A nanobody against the SpaS domain

A tyrosine in one of the target's loops was the most distinctive residue of this site, with both CDR2 and CDR3 of the starting nanobody resting against it. The target was a domain of SpaS, a surface presentation of antigens protein from Enterobacteriaceae.

The target sequence was: MHIEILSEQTKSDIRNSKLVVMNPTHIAIGIYFNPEIAPAPFISLIETNQCALAVRKYANEVGIPTVRDVKLARKLYKTHTKYSFVDFEHLDEVLRLIVWLEQVENTH

The starting nanobody was: QVQLQESGGGLVQPGGSLRLSCAASGLTYSYPVMGWFRQAPGKEREFVAMIFWFGGFTDYADSVKGRFTISRDNGKNTVYLQMDSLKPEDTAVYYCAALRPFSSNNRRPENYDSWGQGTQVTVSS

This is the structural model for those sequences.
Amino acid sequence: MHIEILSEQTKSDIRNSKLVVMNPTHIAIGIYFNPEIAPAPFISLIETNQCALAVRKYANEVGIPTVRDVKLARKLYKTHTKYSFVDFEHLDEVLRLIVWLEQVENTH
Amino acid sequence: QVQLQESGGGLVQPGGSLRLSCAASGLTYSYPVMGWFRQAPGKEREFVAMIFWFGGFTDYADSVKGRFTISRDNGKNTVYLQMDSLKPEDTAVYYCAALRPFSSNNRRPENYDSWGQGTQVTVSS
């Protein structure tokens, strides 16, 4: 897996993400979320195949959580474009994932 | 309830440059994504560029990548479109617009619900 195939913009998008949702070998979906700035999560990146693998590796190196959720990754890939909001249909599922992640990260 | 005002259009020779401005006022918190669109005579309004106001995310139509740069002013509600290496094909009315919240596609004009009145850009020898 070669991080070199990622553009500087994609690396910046990864660093700005709250998490990356993975279909491990096929899809990477970046999720930006800051409720102080906007009321909904935002799609920060969409990558497939070798680029998705590179996203996972870079996210791990810079400390951005990656979460395996094949169904959610597929749904978002089919229904959203990069740099768009998460729509109402998928909002609860994405928010539950974010809440779960925050709980795991805060556990002793 | 965001109001948008474009400025900076004009006549320029091929290869020239212009900078467009879009001043936003009103409920700007509800519209953190701003876009530029353009419409040439007899054509549909087409996506040019977008910026997520606070997150540093930018996107461009393929036809303008490397020539146009979208940016924002620190501390002001103003978005800019720097247009370099202008071509006759860039001739159009340019519109600033705000993306409707919860929109899953930032390139479709129908997903933008606040529009400026437009500014004419003409690239002609």

All the structures and binding effects here came from computation, not measurement. Numbering runs sequentially along each chain, without an antibody scheme.

That tyrosine was Tyr83, in a target loop running from His80 to Asp87 that the binder's CDR3 followed closely. CDR2 covered the target's Tyr32 and Phe42, and CDR1 reached Ile37. Each candidate was made from the parent sequence, meaning the best design so far, and compared with it. Substitutions always refer to the binder.

We began in CDR3 with Asn106→Thr. The asparagine lay against Tyr83 and hydrogen-bonded to the target backbone at Lys82 and Tyr83. This substitution was predicted to weaken binding. Threonine kept the Tyr83 bond and touched Ser84 but lost the Lys82 bond, probably for lack of reach.

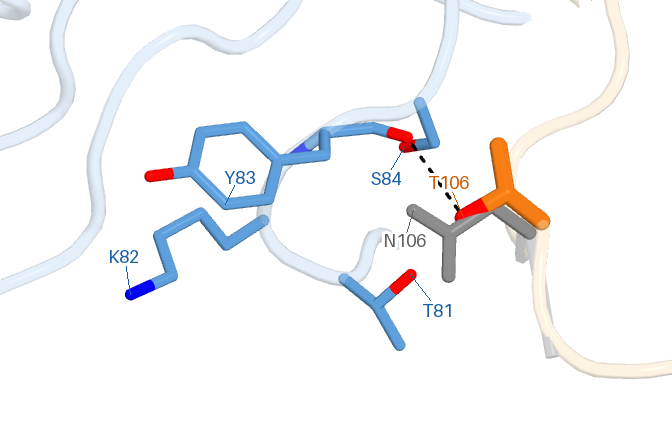
Asn106→Thr beside Lys82, Tyr83 and Ser84, with the old side chain gray, the new one orange and target residues blue. Dashes in these pictures mark polar contacts in a single prediction; some don't hold up in repeat predictions, and the text doesn't count them.

The next candidate paired Phe54→Tyr with Phe57→Leu in CDR2. Phe54 touched Ile37, while Phe57 spread across the target's Asp13, Asn16, Tyr32, Phe42, Ser44 and Tyr83. As a result of the pair, predicted affinity fell. Tyr54 still met Ile37, but Leu57 retained only Phe42 and Tyr83. Losing the broad ring was the likelier cause, though neither change was tried alone.

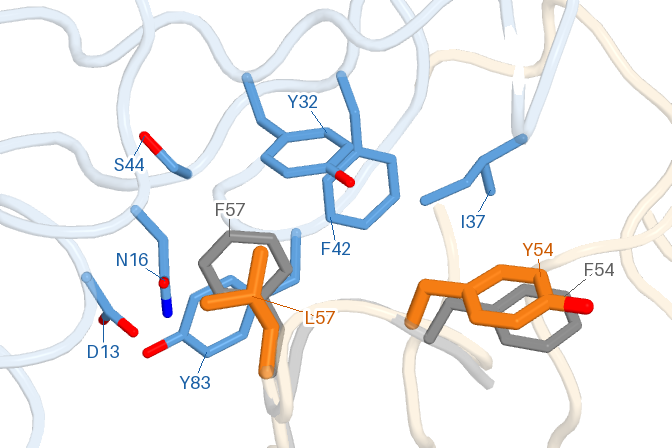
Phe54→Tyr and Phe57→Leu among the target's Asn16, Tyr32, Ile37, Phe42 and Tyr83.

Gly55→Asn added a side chain where the binder's backbone hydrogen-bonded to the target's Asn16. The variant was expected to bind more weakly than the parent sequence. Asn55 touched Tyr32, but the Asn16 bond disappeared, suggesting that glycine let the loop sit as that bond required.

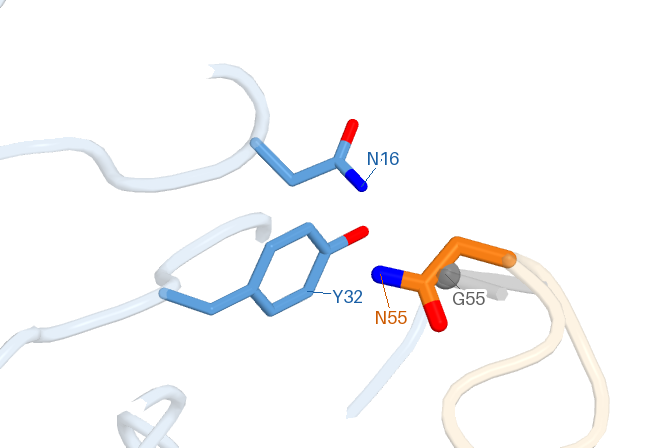
Gly55→Asn near the target's Asn16 and Tyr32.

Phe102→His changed a CDR3 ring lying on the target's Ala40, Phe88 and Leu91. For this mutant, modelled binding was greatly diminished. No reliable pose emerged, so we could only infer that a smaller, more polar ring suited this greasy patch poorly.

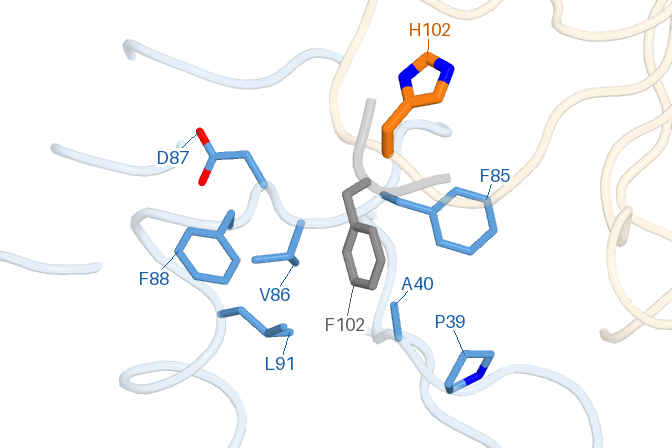
Phe102→His by the target's Ala40, Phe88 and Leu91.

Asn106→Tyr put a large ring in place of the amide that bonded to the Lys82 and Tyr83 backbone. The computed change in binding was a large decrease. The complex could not be modelled with confidence; perhaps the ring had no room so near the target's main chain.

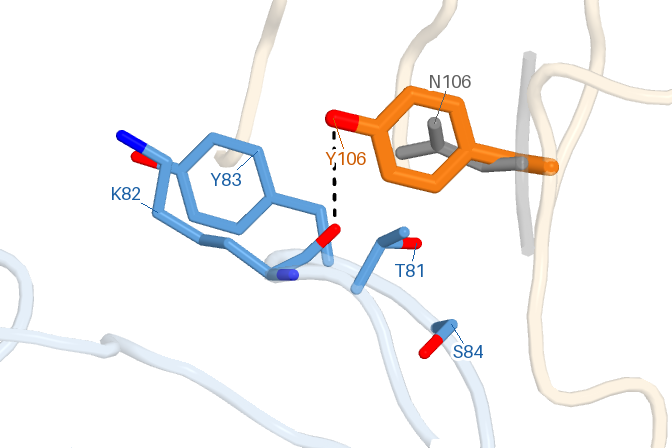
Asn106→Tyr alongside the target's loop from Thr81 to Ser84.

With Asn105→Ile, we came to a neighbour that rested on the target's Thr81. Here the predicted consequence was much worse binding. There was no dependable pose, and the modest original contact did not explain so large an effect.

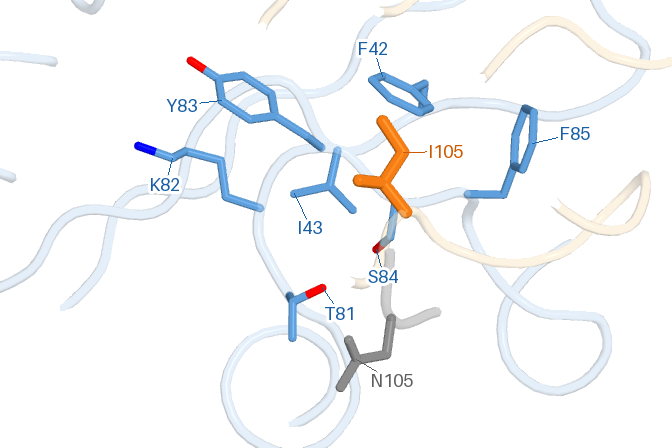
Asn105→Ile, overlaid on the parent's pose, near the target's Thr81, Tyr83 and Phe85.

Ser104→Asp altered a well-connected residue. The serine's hydroxyl bonded to the target backbone at Thr79, its main chain bonded to Thr81 and Ser84, and it lay against His80 and Asp87. Introducing aspartate was expected to make binding weaker. The main-chain bonds survived, but the Thr79 bond went, as did the bond from the binder's Asn106 to Lys82. The new negative charge sat close to Asp87, making repulsion a likely cause.

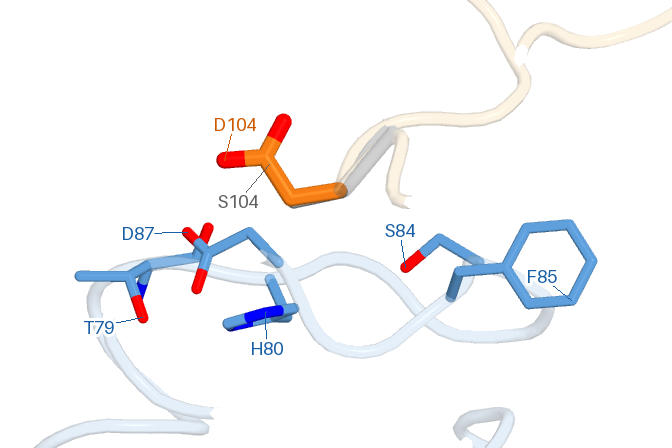
Ser104→Asp among the target's Thr79, His80, Ser84 and Asp87.

In CDR1, Tyr29→Ser removed a ring that leaned on the target's Ile37 and hydrogen-bonded to the backbone of Pro35. With this substitution, predicted affinity increased, and the candidate became the parent sequence. Serine only grazed Ile37, so its contacts did not explain the gain.

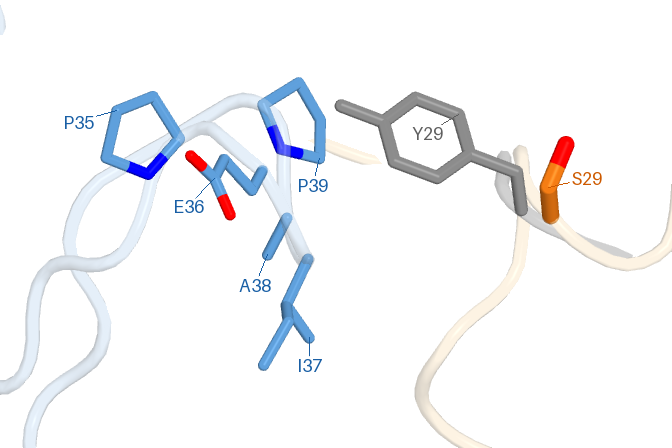
Tyr29→Ser beside the target's Pro35, Glu36 and Ile37.

On that background came Phe52→Met, where the CDR2 ring touched the target's Tyr32, Ile37, Ala38 and Phe42. This variant was predicted to bind less well than its parent. Methionine kept Tyr32 and Phe42 but lost Ile37 and Ala38, so a slender chain apparently covered less of this hydrophobic surface.

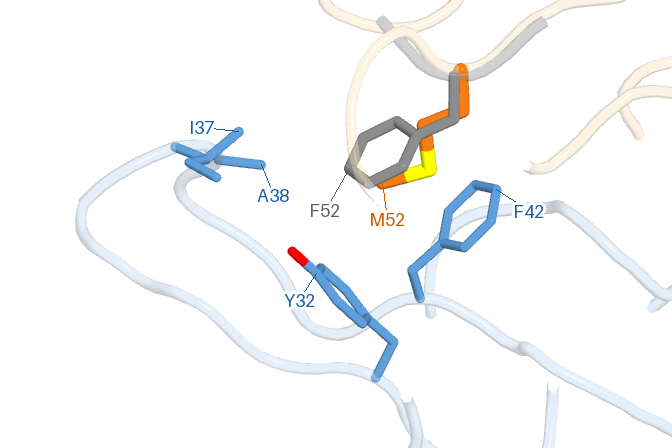
Phe52→Met against the target's Tyr32, Ile37, Ala38 and Phe42.

Asp59→Met replaced a short acid resting on Tyr83. The mutant's computed binding was diminished. Methionine touched both Lys82 and Tyr83, yet the added contact did not pay. A negative charge near the target's lysine may have been useful, although no salt bridge was seen.

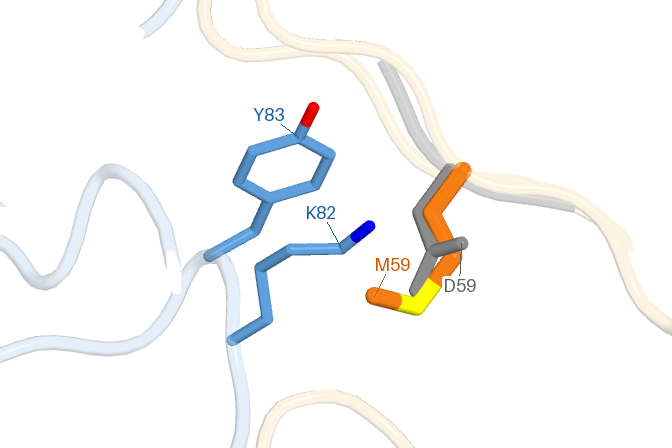
Asp59→Met next to the target's Lys82 and Tyr83.

Phe52→Tyr and Phe54→Trp together enlarged the ring on Tyr32, Ile37, Ala38 and Phe42 and its neighbour on Ile37. The predicted change in binding was essentially none, and the parent sequence stayed. Tyr52 kept all but Ala38, while Trp54 hardly reached Ile37. The extra bulk seemed tolerated but found nothing new to cover.

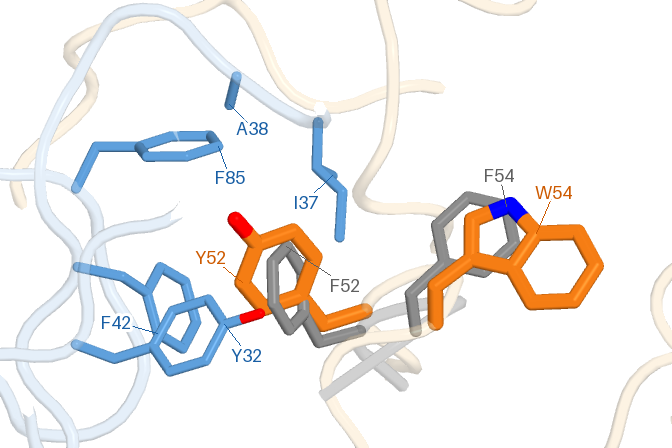
Phe52→Tyr and Phe54→Trp near the target's Tyr32, Ile37 and Phe42.

Thr58→Phe concerned a CDR2 residue that only brushed the target's Gln9 and Tyr83. Its modelled consequence was improved binding, and it was carried forward with Ser29. The backbone of Phe58 now hydrogen-bonded to Gln9, although the binder's Pro32 lost touch with Phe85. The ring may have helped indirectly, by settling the main chain toward the target's helix.

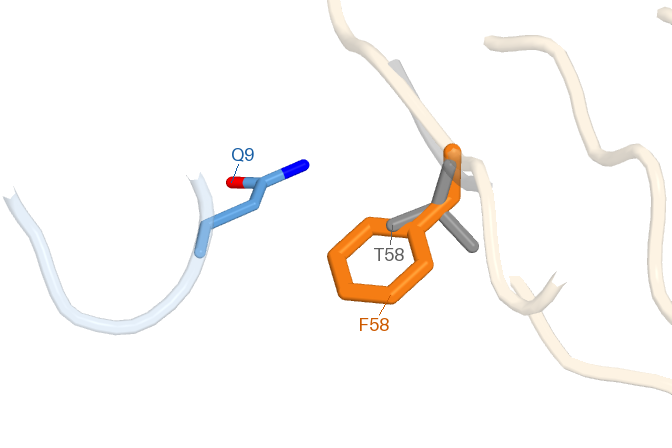
Thr58→Phe beside the target's Gln9.

Asn106→Pro returned to the amide bonded to the Lys82 and Tyr83 backbone. Adding proline was predicted to make binding far weaker. It lay against Tyr83 and Ser84 but made neither bond, and the binder's Ser104 lost its bond to Thr79. As with threonine and tyrosine, the likely problem was giving up an amide well matched to that backbone.

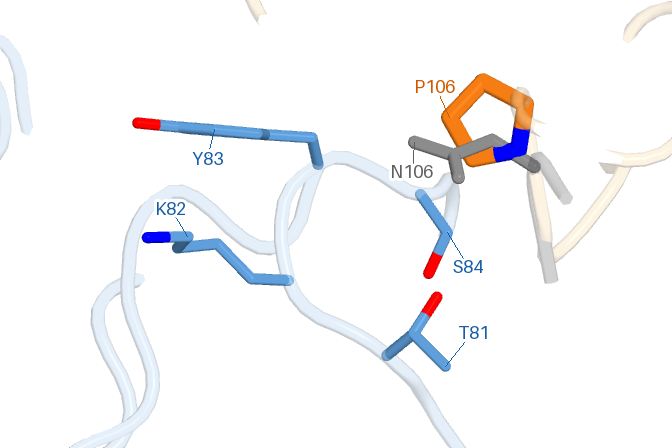
Asn106→Pro by the target's Lys82, Tyr83 and Ser84.

Asp59→Asn came with Ser104→Phe, changing the acid on Tyr83 and the serine bonded to Thr79 between His80 and Asp87. Together they lowered predicted affinity sharply. Asn59 still touched Tyr83, and Phe104 kept the main-chain bonds but not the Thr79 bond. Crowding at 104, the lost charge at 59, or both could have been responsible.

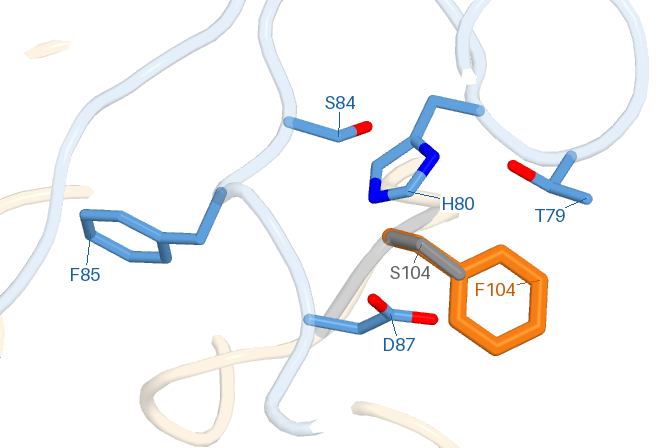
Ser104→Phe among the target's Thr79, His80 and Asp87.

Another candidate combined Phe52→Leu, at the ring then touching Tyr32, Ile37 and Phe42, with Ser104→Asn, at the serine bonded to Thr79. It was expected to show weaker binding than the parent sequence. Asn104 kept the serine's bonds and added one to Asp87, whereas Leu52 lost Ile37, as methionine had. That pointed toward the leucine without isolating it.

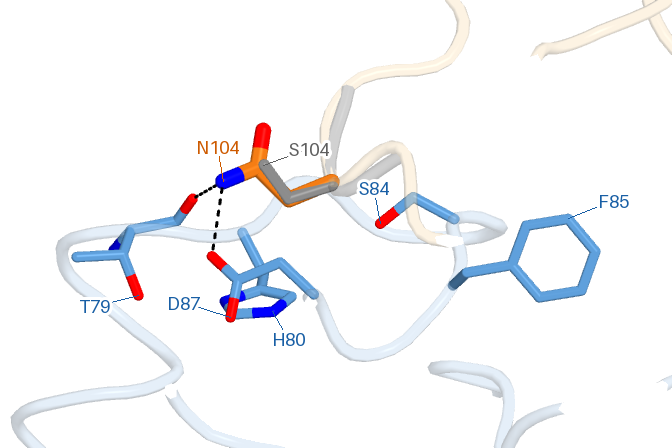
Ser104→Asn near the target's Thr79, His80, Ser84 and Asp87.

Ser104→Pro removed the hydroxyl that bonded to Thr79 and stiffened the loop. In this mutant, modelled binding was roughly preserved, and the parent sequence was retained. Proline kept the main-chain bonds to Thr81 and Ser84 and still met His80 and Asp87. The Thr79 bond thus seemed dispensable, provided the residue stayed compact and uncharged.

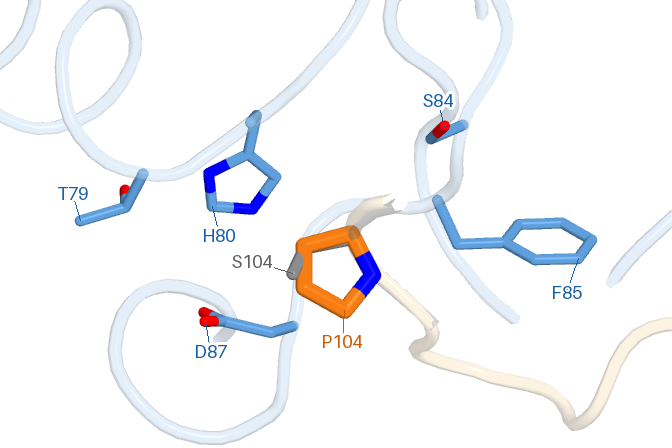
Ser104→Pro among the target's Thr79, His80, Ser84 and Asp87.

Phe58→Tyr and Phe102→Tyr each added a hydroxyl to a ring. Phe58 bonded through its backbone to Gln9, and Phe102 by then lay on Pro39, Ala40, Phe88 and Leu91. The computed change in binding was an increase, and both were carried forward. Tyr58 kept its bond and also packed against Gln9, while Tyr102 held Ala40 and Leu91 and traded Pro39 and Phe88 for Asp87. Tyrosine may have suited these partly polar surroundings, but neither substitution could be credited alone.

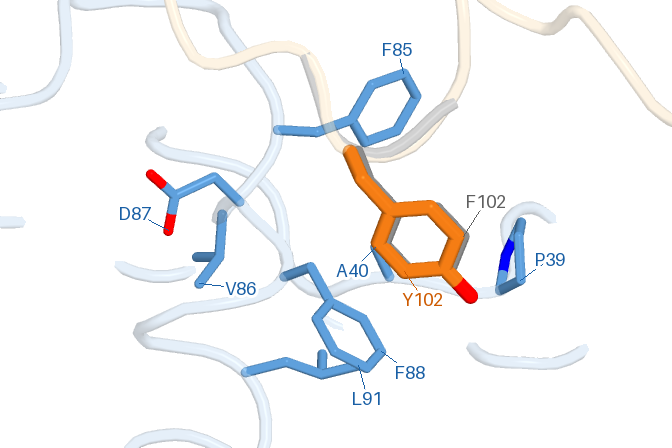
Phe102→Tyr by the target's Ala40, Asp87, Phe88 and Leu91.

Phe54→Val shrank the side chain resting on Ile37. The prediction here was that binding held about level, so the parent sequence stood. Valine still reached Ile37, suggesting that a modest hydrophobic group was enough at this position.

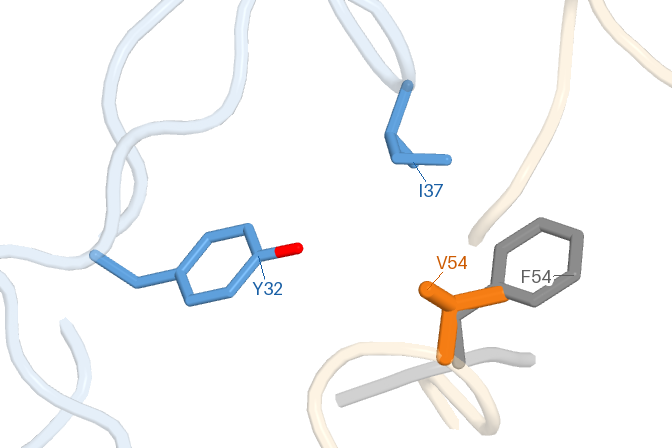
Phe54→Val near the target's Tyr32 and Ile37.

Asp59→Tyr and Tyr102→Leu replaced the acid on Tyr83 and the ring on Ala40, Asp87 and Leu91. Adding the pair was expected to make binding much weaker. Tyr59 touched Lys82 and Tyr83, but Leu102 merely skimmed Ala40 and Phe85, and the binder's Tyr58 lost Gln9 altogether. Earlier candidates suggested both positions were sensitive, so either could have contributed.

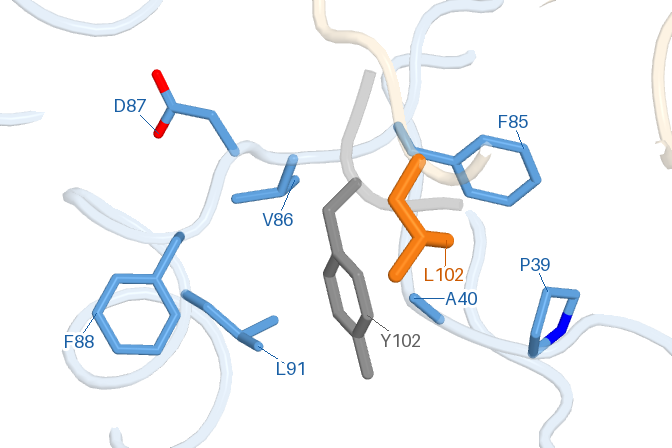
Tyr102→Leu by the target's Ala40, Phe85, Asp87 and Leu91.

The best design therefore carried Tyr29→Ser, Thr58→Tyr and Phe102→Tyr. It was predicted to bind far better than the starting nanobody, with a confidently modelled interface.

Its sequence was: QVQLQESGGGLVQPGGSLRLSCAASGLTSSYPVMGWFRQAPGKEREFVAMIFWFGGFYDYADSVKGRFTISRDNGKNTVYLQMDSLKPEDTAVYYCAALRPYSSNNRRPENYDSWGQGTQVTVSS

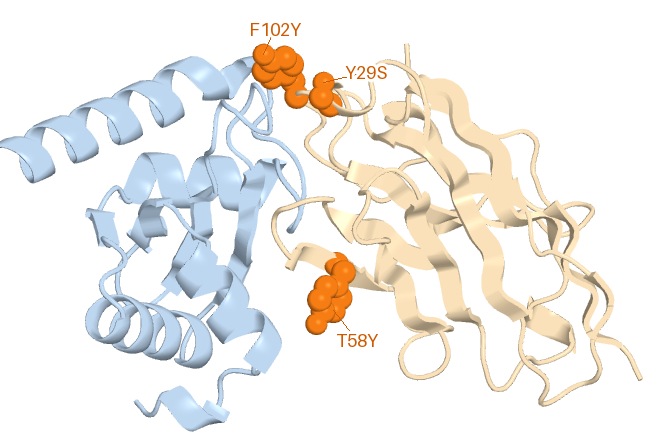
The whole final complex, with the target pale blue, the binder pale orange and side chains that differ from the start as orange spheres.

So what did this target want? The predictions favored aromatic rings on its hydrophobic surfaces: binder position 52 over Tyr32, Ile37 and Phe42, position 57 spanning from Asn16 to Tyr83, and position 102 on Ala40 and Leu91. They also favored an aromatic residue at 58 beside Gln9, glycine at 55 and serine over tyrosine at 29, while 54 accepted valine as well as phenylalanine.

Along the Tyr83 loop, they favored backbone hydrogen bonding from CDR3, with a compact, uncharged residue at 104, asparagines at 105 and 106, and CDR2's aspartate at 59. They argued against a negative charge near the target's Asp87, histidine at 102, aliphatic replacements for the central rings, and bulky or rigid substitutes for the binder's Asn106.